Following mutations in a minibinder against an Aha1-like domain

The target was the Activator of Hsp90 ATPase homologue 1/2-like C-terminal domain-containing protein from Rhodobacterales, possibly just one domain of it: MSTKPDFILQTFIRCTQAALWEALTDVDQMNAYHFIARDIRWDGDTLVMDAADGSPMFRNRTIRAEPMHRIEATFAPQWDDTPPSRSVFLIACEGDHCRLTVEHYGLHHPVATNGVADGWARWAAGLKTWLETGQSHRFAEETTAGAKNAPG

The starting design was a minibinder of 90 residues: SEKIKRILKEYEEYLEELVKEAKKKGKDAEELLQETEDFAEALSKKYGVKIKGTAYEYSDEDYDYVVIALIVFYKGKMRFVPFRIPRGER

Predicted structure:
């Protein structure tokens, strides 16, 4: 079992803790802000994400969650034979902002680490824009075609 | 829905007994985790709704708590039904 994440991203969002939590757990919000997935739904404890053309992107099973603070899930892309890895969202709020930390474990190759970095950055930008403005901020599919392998 | 109402009612009954024992013995989150996970699994099987159990430590400015919760996956949402057990003032 890995004791250190292979990738960490932190972003600061001007929002309440409850608002951030809801944006991370409510598929209606995820469908509004996700930078490339267009059909996001819960299937039991598994977060299913599909692209606009219906092709599968992710099947991420919830492992453990602590309300308002932490979500741990598998990270299971569907476009290749990459074995599932694991992501952890951590929420720590202070004043009028929240720090969201994304930790990613079990990346099997250094090149895969570079791939998730771009995806997590794009995902985090969409989430931040949504929470801070209330606006749906989706990239046009032709402008984000190269980011299909992004996590979410 | 009637299914969710029944789930919540059973959870409340479970909590009444669990809280009494946890307060008497000063149980921490790790001690409560397995019991809560087992209860959630039984409830999940009984009602055909995916339910997970969790337990963790939580603190605010005034109190330390042990939290037990059900995580209910129903109709497109991950919903928490938490219960906080006060452990003492901070």
């Amino acid at each position: 079992m890995s004791t250190k994440p292979d990738f960490i991203l932190q972003t600061f969002i001007r929002c309440t803790q409850a608002a951030l939590w809801e944006a991370l757990t409510d598929v209606d919000q995820m469908n509004a802000y996700h930078f490339i997935a267009r059909d996001i739904r819960w299937d039991g404890d598994t977060l299913v994400m599909d692209a606009a053309d219906g092709s599968p992107m992710f099947r991420n099973r919830t492992i453990r969650a602590e309300p308002m603070h932490r979500i741990e899930a598998t990270f299971a892309p569907q476009w290749d034979d990459t074995p599932p890895s694991r992501s952890v969202f951590l929420i720590a709020c202070e004043g009028d902002h929240c720090r969201l930390t994304v930790e990613h474990y079990g990346l099997h190759h250094p090149v895969a680490t570079n791939g998730v970095a771009d995806g997590w950055a794009r995902w985090a930008a969409g989430l931040k824009t949504w929470l801070e403005t209330g606006q749906s901020h989706r990239f046009a599919e032709e402008t984000t075609a190269g980011a299909k392998n992004a996590p979410g | 829905s009637e299914k969710i109402k029944r789930i919540l009612k059973e959870y409340e009954e479970y909590l009444e007994e669990l809280v009494k024992e946890a307060k008497k013995k000063g149980k921490d989150a790790e001690e409560l985790l397995q019991e809560t996970e087992d209860f959630a699994e039984a409830l999940s099987k009984k009602y055909g709704v995916k339910i997970k159990g969790t337990a963790y430590e939580y603190s605010d400015e005034d109190y330390d708590y042990v939290v037990i919760a059900l995580i209910v996956f129903y109709k497109g949402k991950m919903r928490f039904v938490p219960f906080r057990i006060p452990r003492g003032e901070r």

The site on the target included the helical residues W21, T25, V27 and D28, a stretch of strand and loop at W42, G44 and D45, and the segment from T62 to H69. It offered tryptophan rings, an alanine and a proline (A65 and P67) among charged residues such as D45, R64 and E66. Nothing here was measured experimentally; all structures and effects on binding were computational predictions.

The starting design could not be placed on the target with confidence. Each mutant was made from the best design so far and compared with it, and all mutations were in the binder.

The K50Y+Y56R+F73I mutations compromised predicted affinity for the target. They replaced a loop lysine with an aromatic residue, put a positive charge in the first strand, and exchanged a ring in the second strand for a branched aliphatic side chain. Neither the start nor the mutant had a reliable bound arrangement, so there were no contacts to compare, and no single mutation could be blamed.

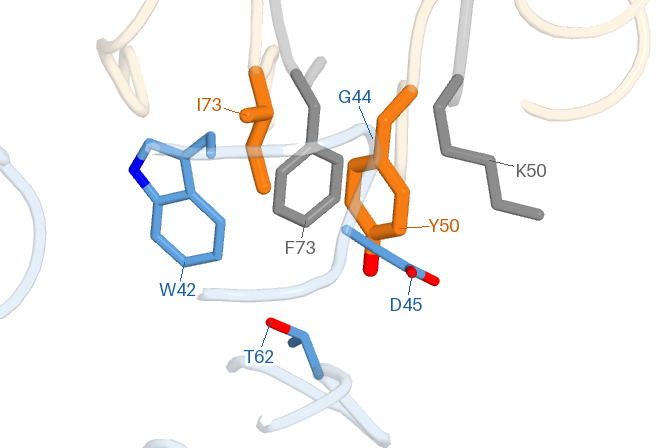
F73I and K50Y are shown with target W42, G44, D45 and T62, with old side chains in gray, new ones in orange and target residues in blue. In every panel, a dashed line is a polar contact in that particular model; the text goes by what most predictions agree on, which may be fewer bonds.

With the starting design still the baseline, M78G lowered predicted affinity. Glycine removed a flexible, nonpolar side chain from the third strand, and it is generally a poor strand former. Either effect could have mattered, but the placement remained uncertain and offered no explanation.

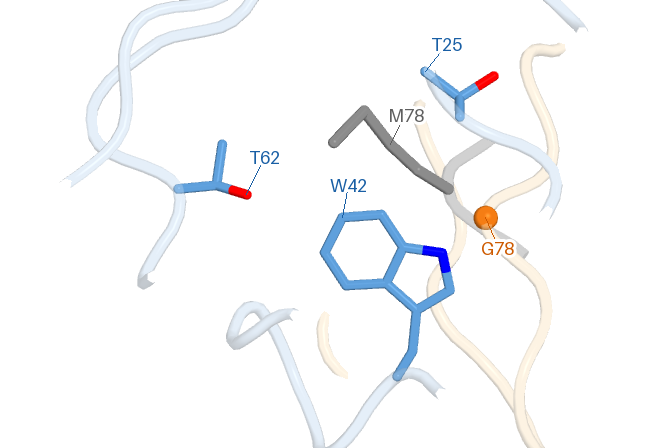
M78G is shown with target T25, W42 and T62.

The computed affinity conferred by Y56W exceeded that of the starting design. The binder now settled into a definite position, with W56 in its first strand lying against target E66 and P67. Proline rings often stack well on aromatic faces, and tryptophan probably offered a broader face than tyrosine had. Y56W was carried forward.

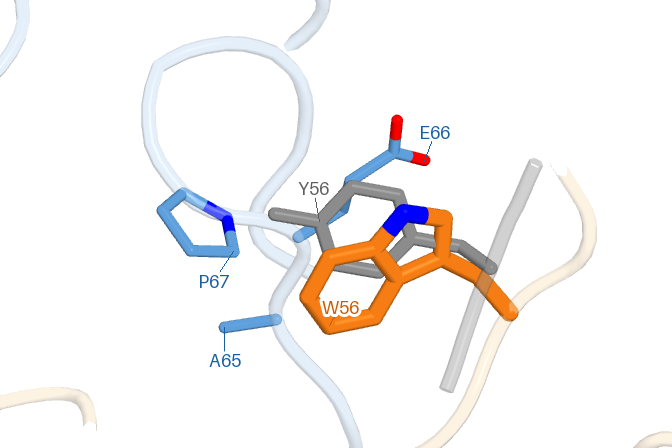
Y56W is shown with target A65, E66 and P67.

The K52G mutation severely compromised predicted affinity. Binder K52, also in the first strand, had touched target D45 and I63, formed a salt bridge with D45 and hydrogen-bonded to the backbone of T62, although it sat near the like charge of R61. With glycine there, the binding mode became uncertain again. Losing the whole side chain and loosening the strand were both plausible causes, so this mutant did not show that the charge itself was needed.

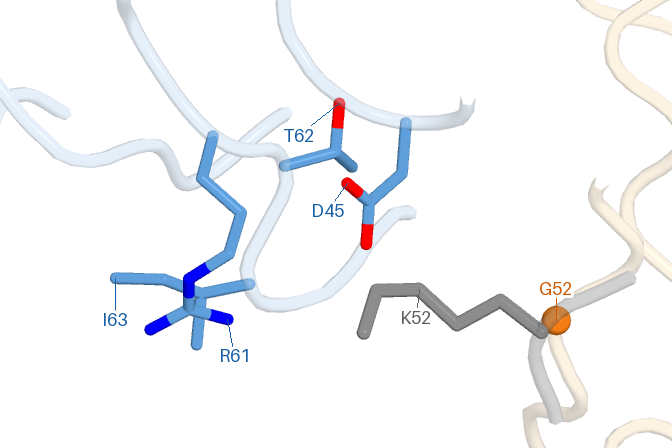
K52G is shown with target D45, R61, T62 and I63.

With the Y56W design as the baseline, F80Y raised predicted affinity greatly. In the third strand, F80 had rested against target W21, A65 and P67, whereas Y80 met W21, P67 and M68. Its neighbours also shifted: binder I71 reached target P67, and binder M78 touched W21 and formed a backbone-to-backbone hydrogen bond with T25, while binder K52 lost touch with I63. No hydrogen bond appeared for the added hydroxyl, so the benefit may have come from a better seating of the ring and the sheet around it. F80Y joined Y56W in the best design so far.

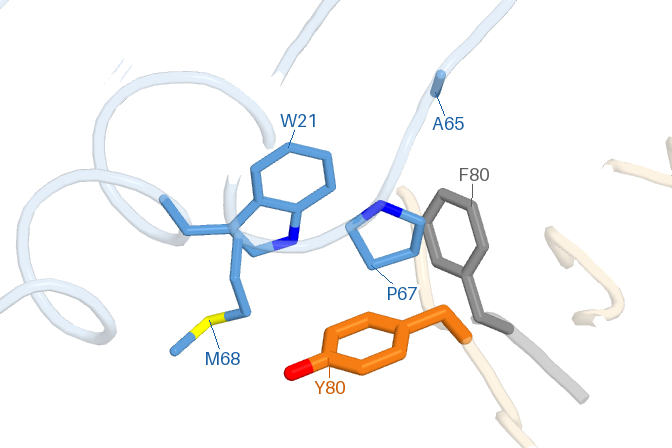
F80Y is shown with target W21, A65, P67 and M68.

The modelled affinity conferred by Y80A trailed that of the best design so far. Alanine still touched target P67 but no longer reached W21 or M68. The binder's first strand also lost hydrogen bonds, from T54 to the backbone of target A65 and from the backbone of A55 to target R64. New contacts of binder M78 with target I71 and of binder P82 with P67 evidently did not compensate. A methyl group seemed too small to span the surface that the ring had covered.

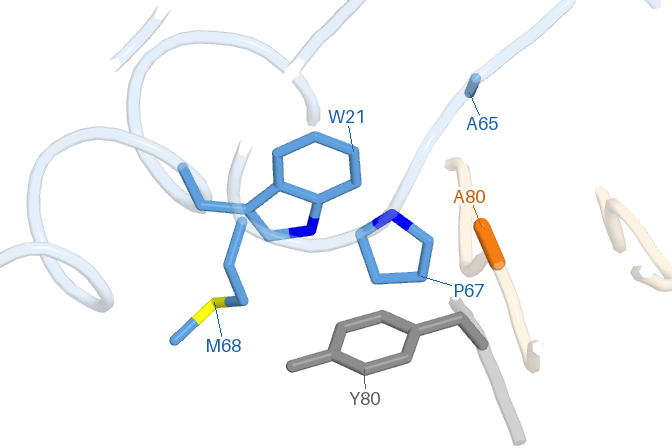
Y80A is shown with target W21, A65, P67 and M68.

The F73L mutation was predicted to weaken binding sharply. From the second strand, binder F73 had lain across target W42, G44, D45 and T62, and the leucine mutant had no dependable placement. Leucine is also hydrophobic, which suggested that shape mattered here. A flat ring can meet a tryptophan and lie close over a glycine backbone in a way that a branched side chain cannot easily copy.

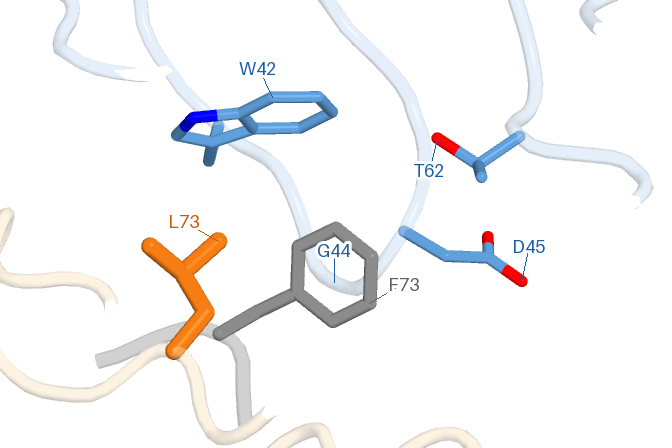
F73L is shown laid onto the earlier design's pose, with target W42, G44, D45 and T62.

Against the same baseline, F73Q greatly lowered predicted affinity. The ring's contacts around target W42 again gave way to an uncertain complex. Glutamine is flexible and polar, and its amide costs energy to bury without hydrogen-bond partners. Like leucine, it probably could not replace the broad face of phenylalanine.

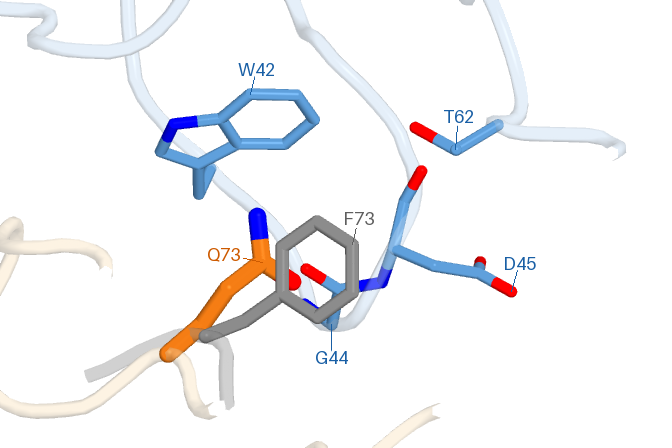
F73Q is shown laid onto the earlier design's pose, with target W42, G44, D45 and T62.

The affinity expected with G76L fell far short of that of the best design so far. Binder G76, in the loop between the second and third strands, had made a backbone-to-backbone hydrogen bond with target V27, and the mutant could not be positioned reliably. Glycine permits tight turns and close approaches, so leucine may have strained the loop or crowded the target.

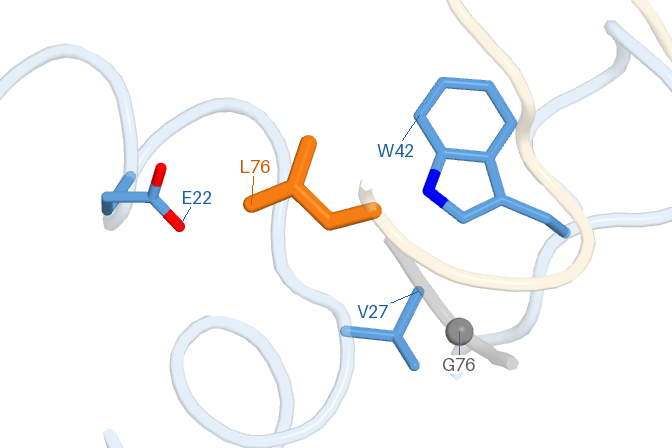
G76L is shown laid onto the earlier design's pose, with target E22, V27 and W42.

The E35K mutation boosted predicted affinity. The position lay in the binder's second helix, and neither glutamate nor lysine made a lasting contact with the target, so the contacts did not explain the gain. Reversing the charge might have eased repulsion within this acidic helix or with the target at longer range, but that was conjecture. E35K was kept alongside Y56W and F80Y.

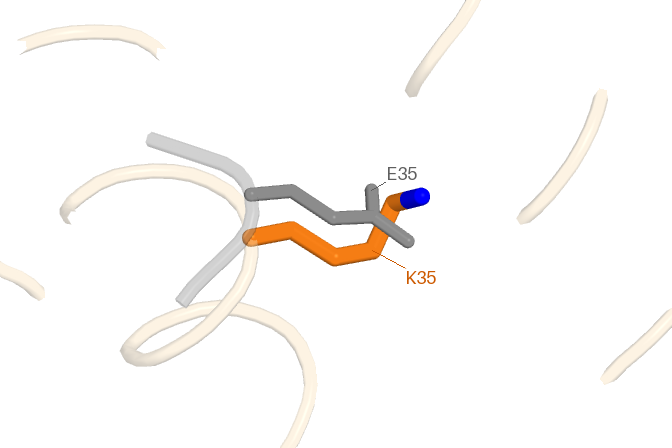
E35K is shown, with no target residue close enough to be drawn.

With that updated design as the baseline, F73P lowered computed affinity drastically. Binder F73 had still been covering target W42, G44, D45 and T62, and with proline no convincing complex emerged. Proline removed the aromatic ring and also a backbone NH of the kind that strands use for pairing. The three substitutions tested alone at this position all pointed to a need for the ring.

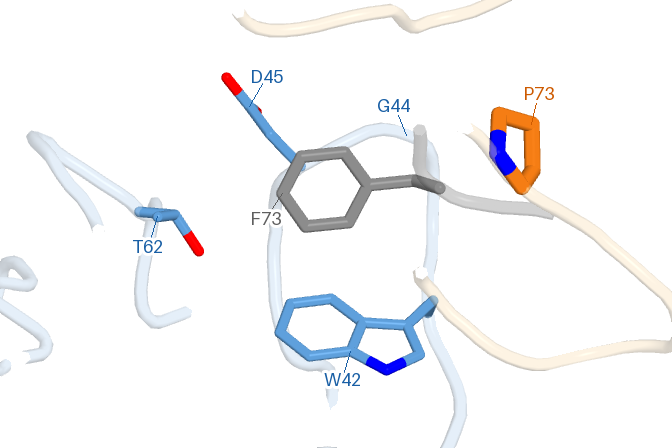
F73P is shown laid onto the earlier design's pose, with target W42, G44, D45 and T62.

The predicted affinity conferred by E89A roughly equalled that of the best design so far. Neither residue at this position, near the end of the third strand, engaged the target consistently. Removing a negative charge was therefore no general recipe for improvement, and E89 stayed.

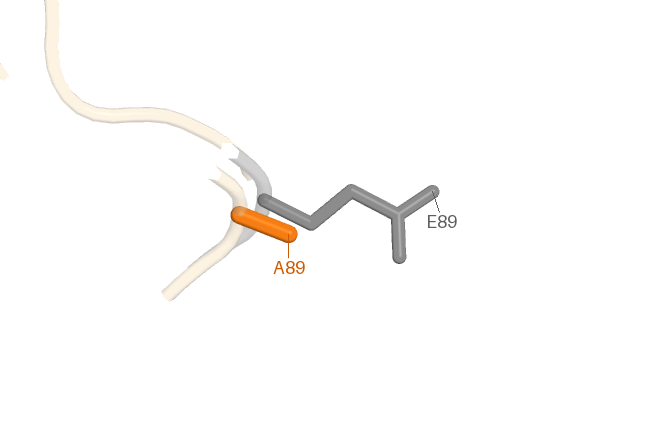
E89A is shown, with no target residue close enough to be drawn.

The Y80S mutation badly compromised predicted affinity. Serine touched target A65 and P67 and even hydrogen-bonded to the backbone of A65, but it gave up W21 and M68. Binder I71 moved from target P67 to R64, binder T54 lost its hydrogen bond to A65, and binder K77 lost its salt bridge with target D26. As with alanine, binder M78 and P82 picked up contacts with target I71 and P67, respectively. The new hydrogen bond was apparently a poor trade for an aromatic ring reaching W21.

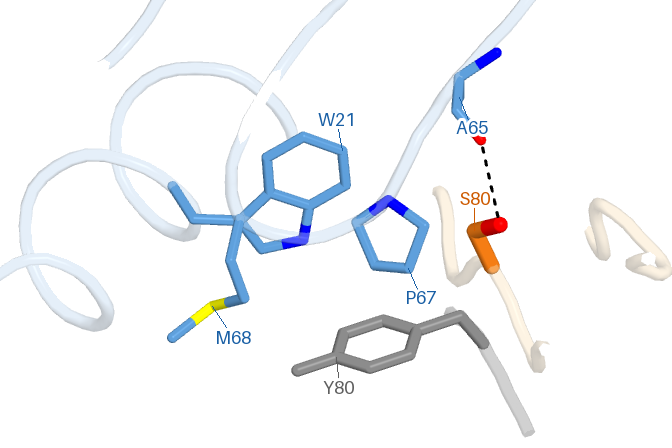
Y80S is shown with target W21, A65, P67 and M68.

Relative to the best design so far, Y58V kept predicted affinity at about baseline. Neither tyrosine nor valine at this first-strand position had a persistent contact with the target. Valine generally suits a strand, and the ring seemed to have had little to contribute in this arrangement. Y58 was retained.

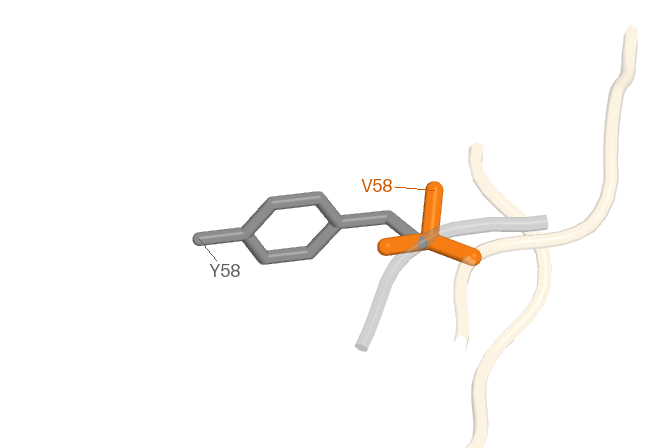
Y58V is shown, with no target residue close enough to be drawn.

The modelled affinity with V67S was about equal to that of the best design so far. Binder position 67, in the second strand, made no stable contact with the target as either valine or serine. Nearby, binder A69 came to touch target P67, without an evident net benefit. The mutant was not adopted.

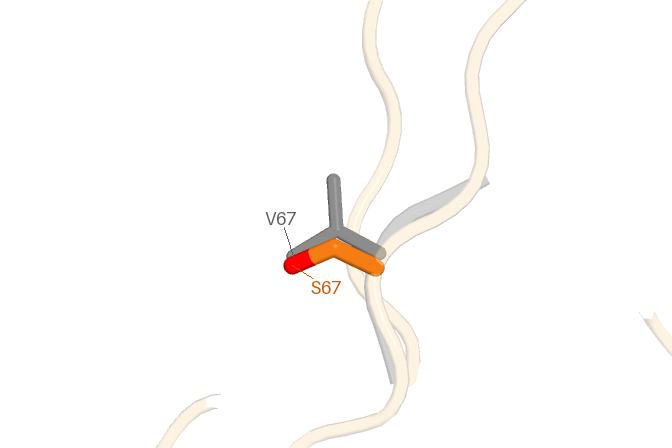
V67S is shown, with no target residue close enough to be drawn.

The K52L+T54A+V67S mutations boosted predicted affinity. Binder L52 leaned against target T62, giving up the lysine's salt bridge with D45 and hydrogen bond to the T62 backbone, but also removing a positive charge from beside R61. Binder A54 only grazed target A65, where threonine had hydrogen-bonded to the backbone, and S67 stayed out of contact. Elsewhere, binder E37 gained a salt bridge with target R64, binder Y58 reached H69, and binder A69 touched P67. Binder G76 lost its hydrogen bond with target V27, and binder K77 lost its contact and salt bridge with D26.

Since V67S alone had been neutral, the first-strand mutations were the likelier source of the gain, but neither was isolated and all three might have cooperated. Read beside K52G, the result suggested that position 52 needed a substantial side chain, though not necessarily a charged one. It also hinted that the trouble with G76L had gone beyond losing a hydrogen bond. All three mutations were carried forward.

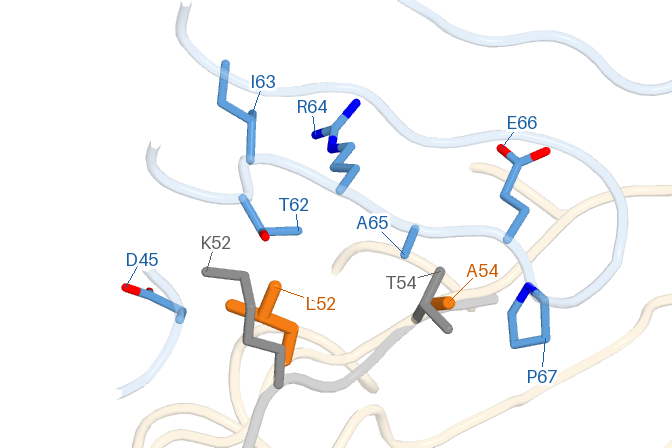
K52L and T54A are shown with target D45 and the segment from T62 to P67.

With this combination as the baseline, I71Q lowered predicted affinity steeply. Binder I71, in the second strand, had nestled against target A65 and P67, and the glutamine mutant lost any well-defined placement. Those target side chains are nonpolar and offer an amide no hydrogen-bond partner. Isoleucine probably suited both that surface and the strand it sat in.

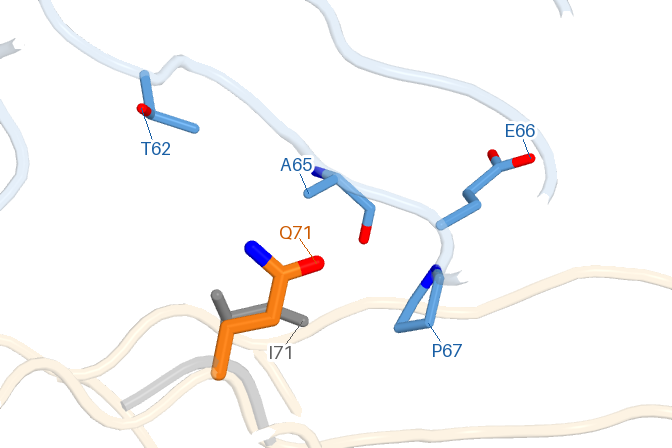
I71Q is shown laid onto the earlier design's pose, with target T62, A65, E66 and P67.

The computed affinity conferred by I51V essentially matched that of the best design so far. This first-strand position made no sustained target contact before or after the mutation. Valine kept the branched, nonpolar character of isoleucine while dropping one carbon, which was consistent with so little change. I51 stayed.

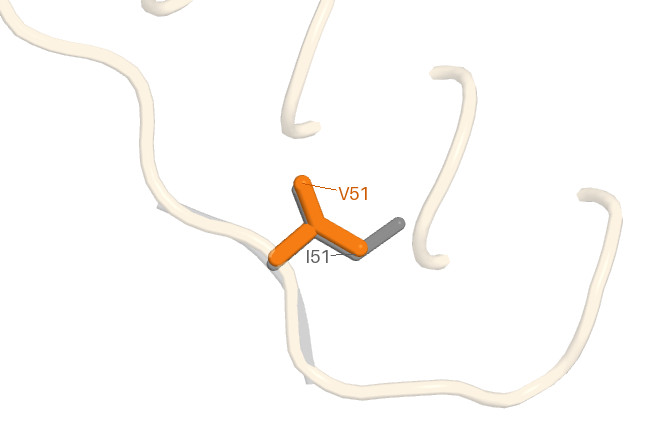
I51V is shown, with no target residue close enough to be drawn.

The overall best design carried E35K+K52L+T54A+Y56W+V67S+F80Y. It had a confidently modelled interface and was predicted to bind far better than the start.

Its sequence was: SEKIKRILKEYEEYLEELVKEAKKKGKDAEELLQKTEDFAEALSKKYGVKILGAAWEYSDEDYDYVSIALIVFYKGKMRYVPFRIPRGER

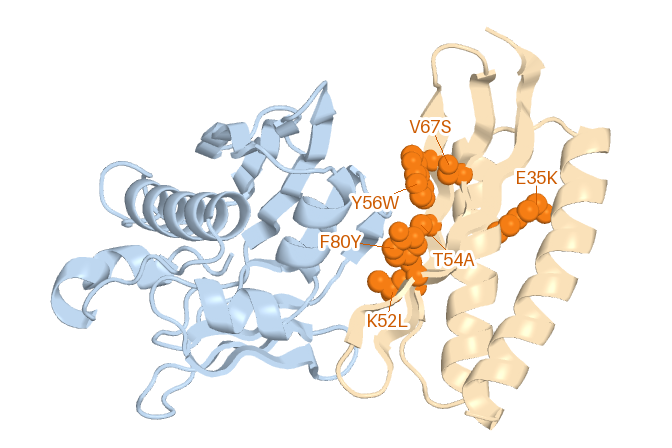
The whole final complex is shown with the target in pale blue, the binder in pale orange and the side chains that differ from the start as orange spheres.

Taken together, the predictions favored a binder sheet presenting aromatic and nonpolar side chains to two patches of the target. Around target P67, they favored tryptophan at binder position 56 against E66, P67 and H69, a nonpolar residue such as isoleucine at 71 against A65 and P67, and tyrosine at 80 spanning W21 and P67. Around target W42, they favored phenylalanine at binder position 73, which also covered G44, D45 and T62. Binder M78 lay against target T25 and W42, and binder L52 against T62. Further contacts came from binder E37 with target R64, K50 with G44 and D45, Y58 with H69 and A69 with P67, although their individual worth in this design was untested.

Outside the interface, the predictions favored lysine at binder position 35 and tolerated the changes tried at 51, 67 and 89. They argued against glycine at 52 or 78, a polar amide at 71, a bulky replacement for G76, and loss of the aromatic ring at 73 or 80. Above all, they favored keeping well-fitted nonpolar surfaces over target W21, W42 and P67, while several individual hydrogen bonds and salt bridges could be traded away.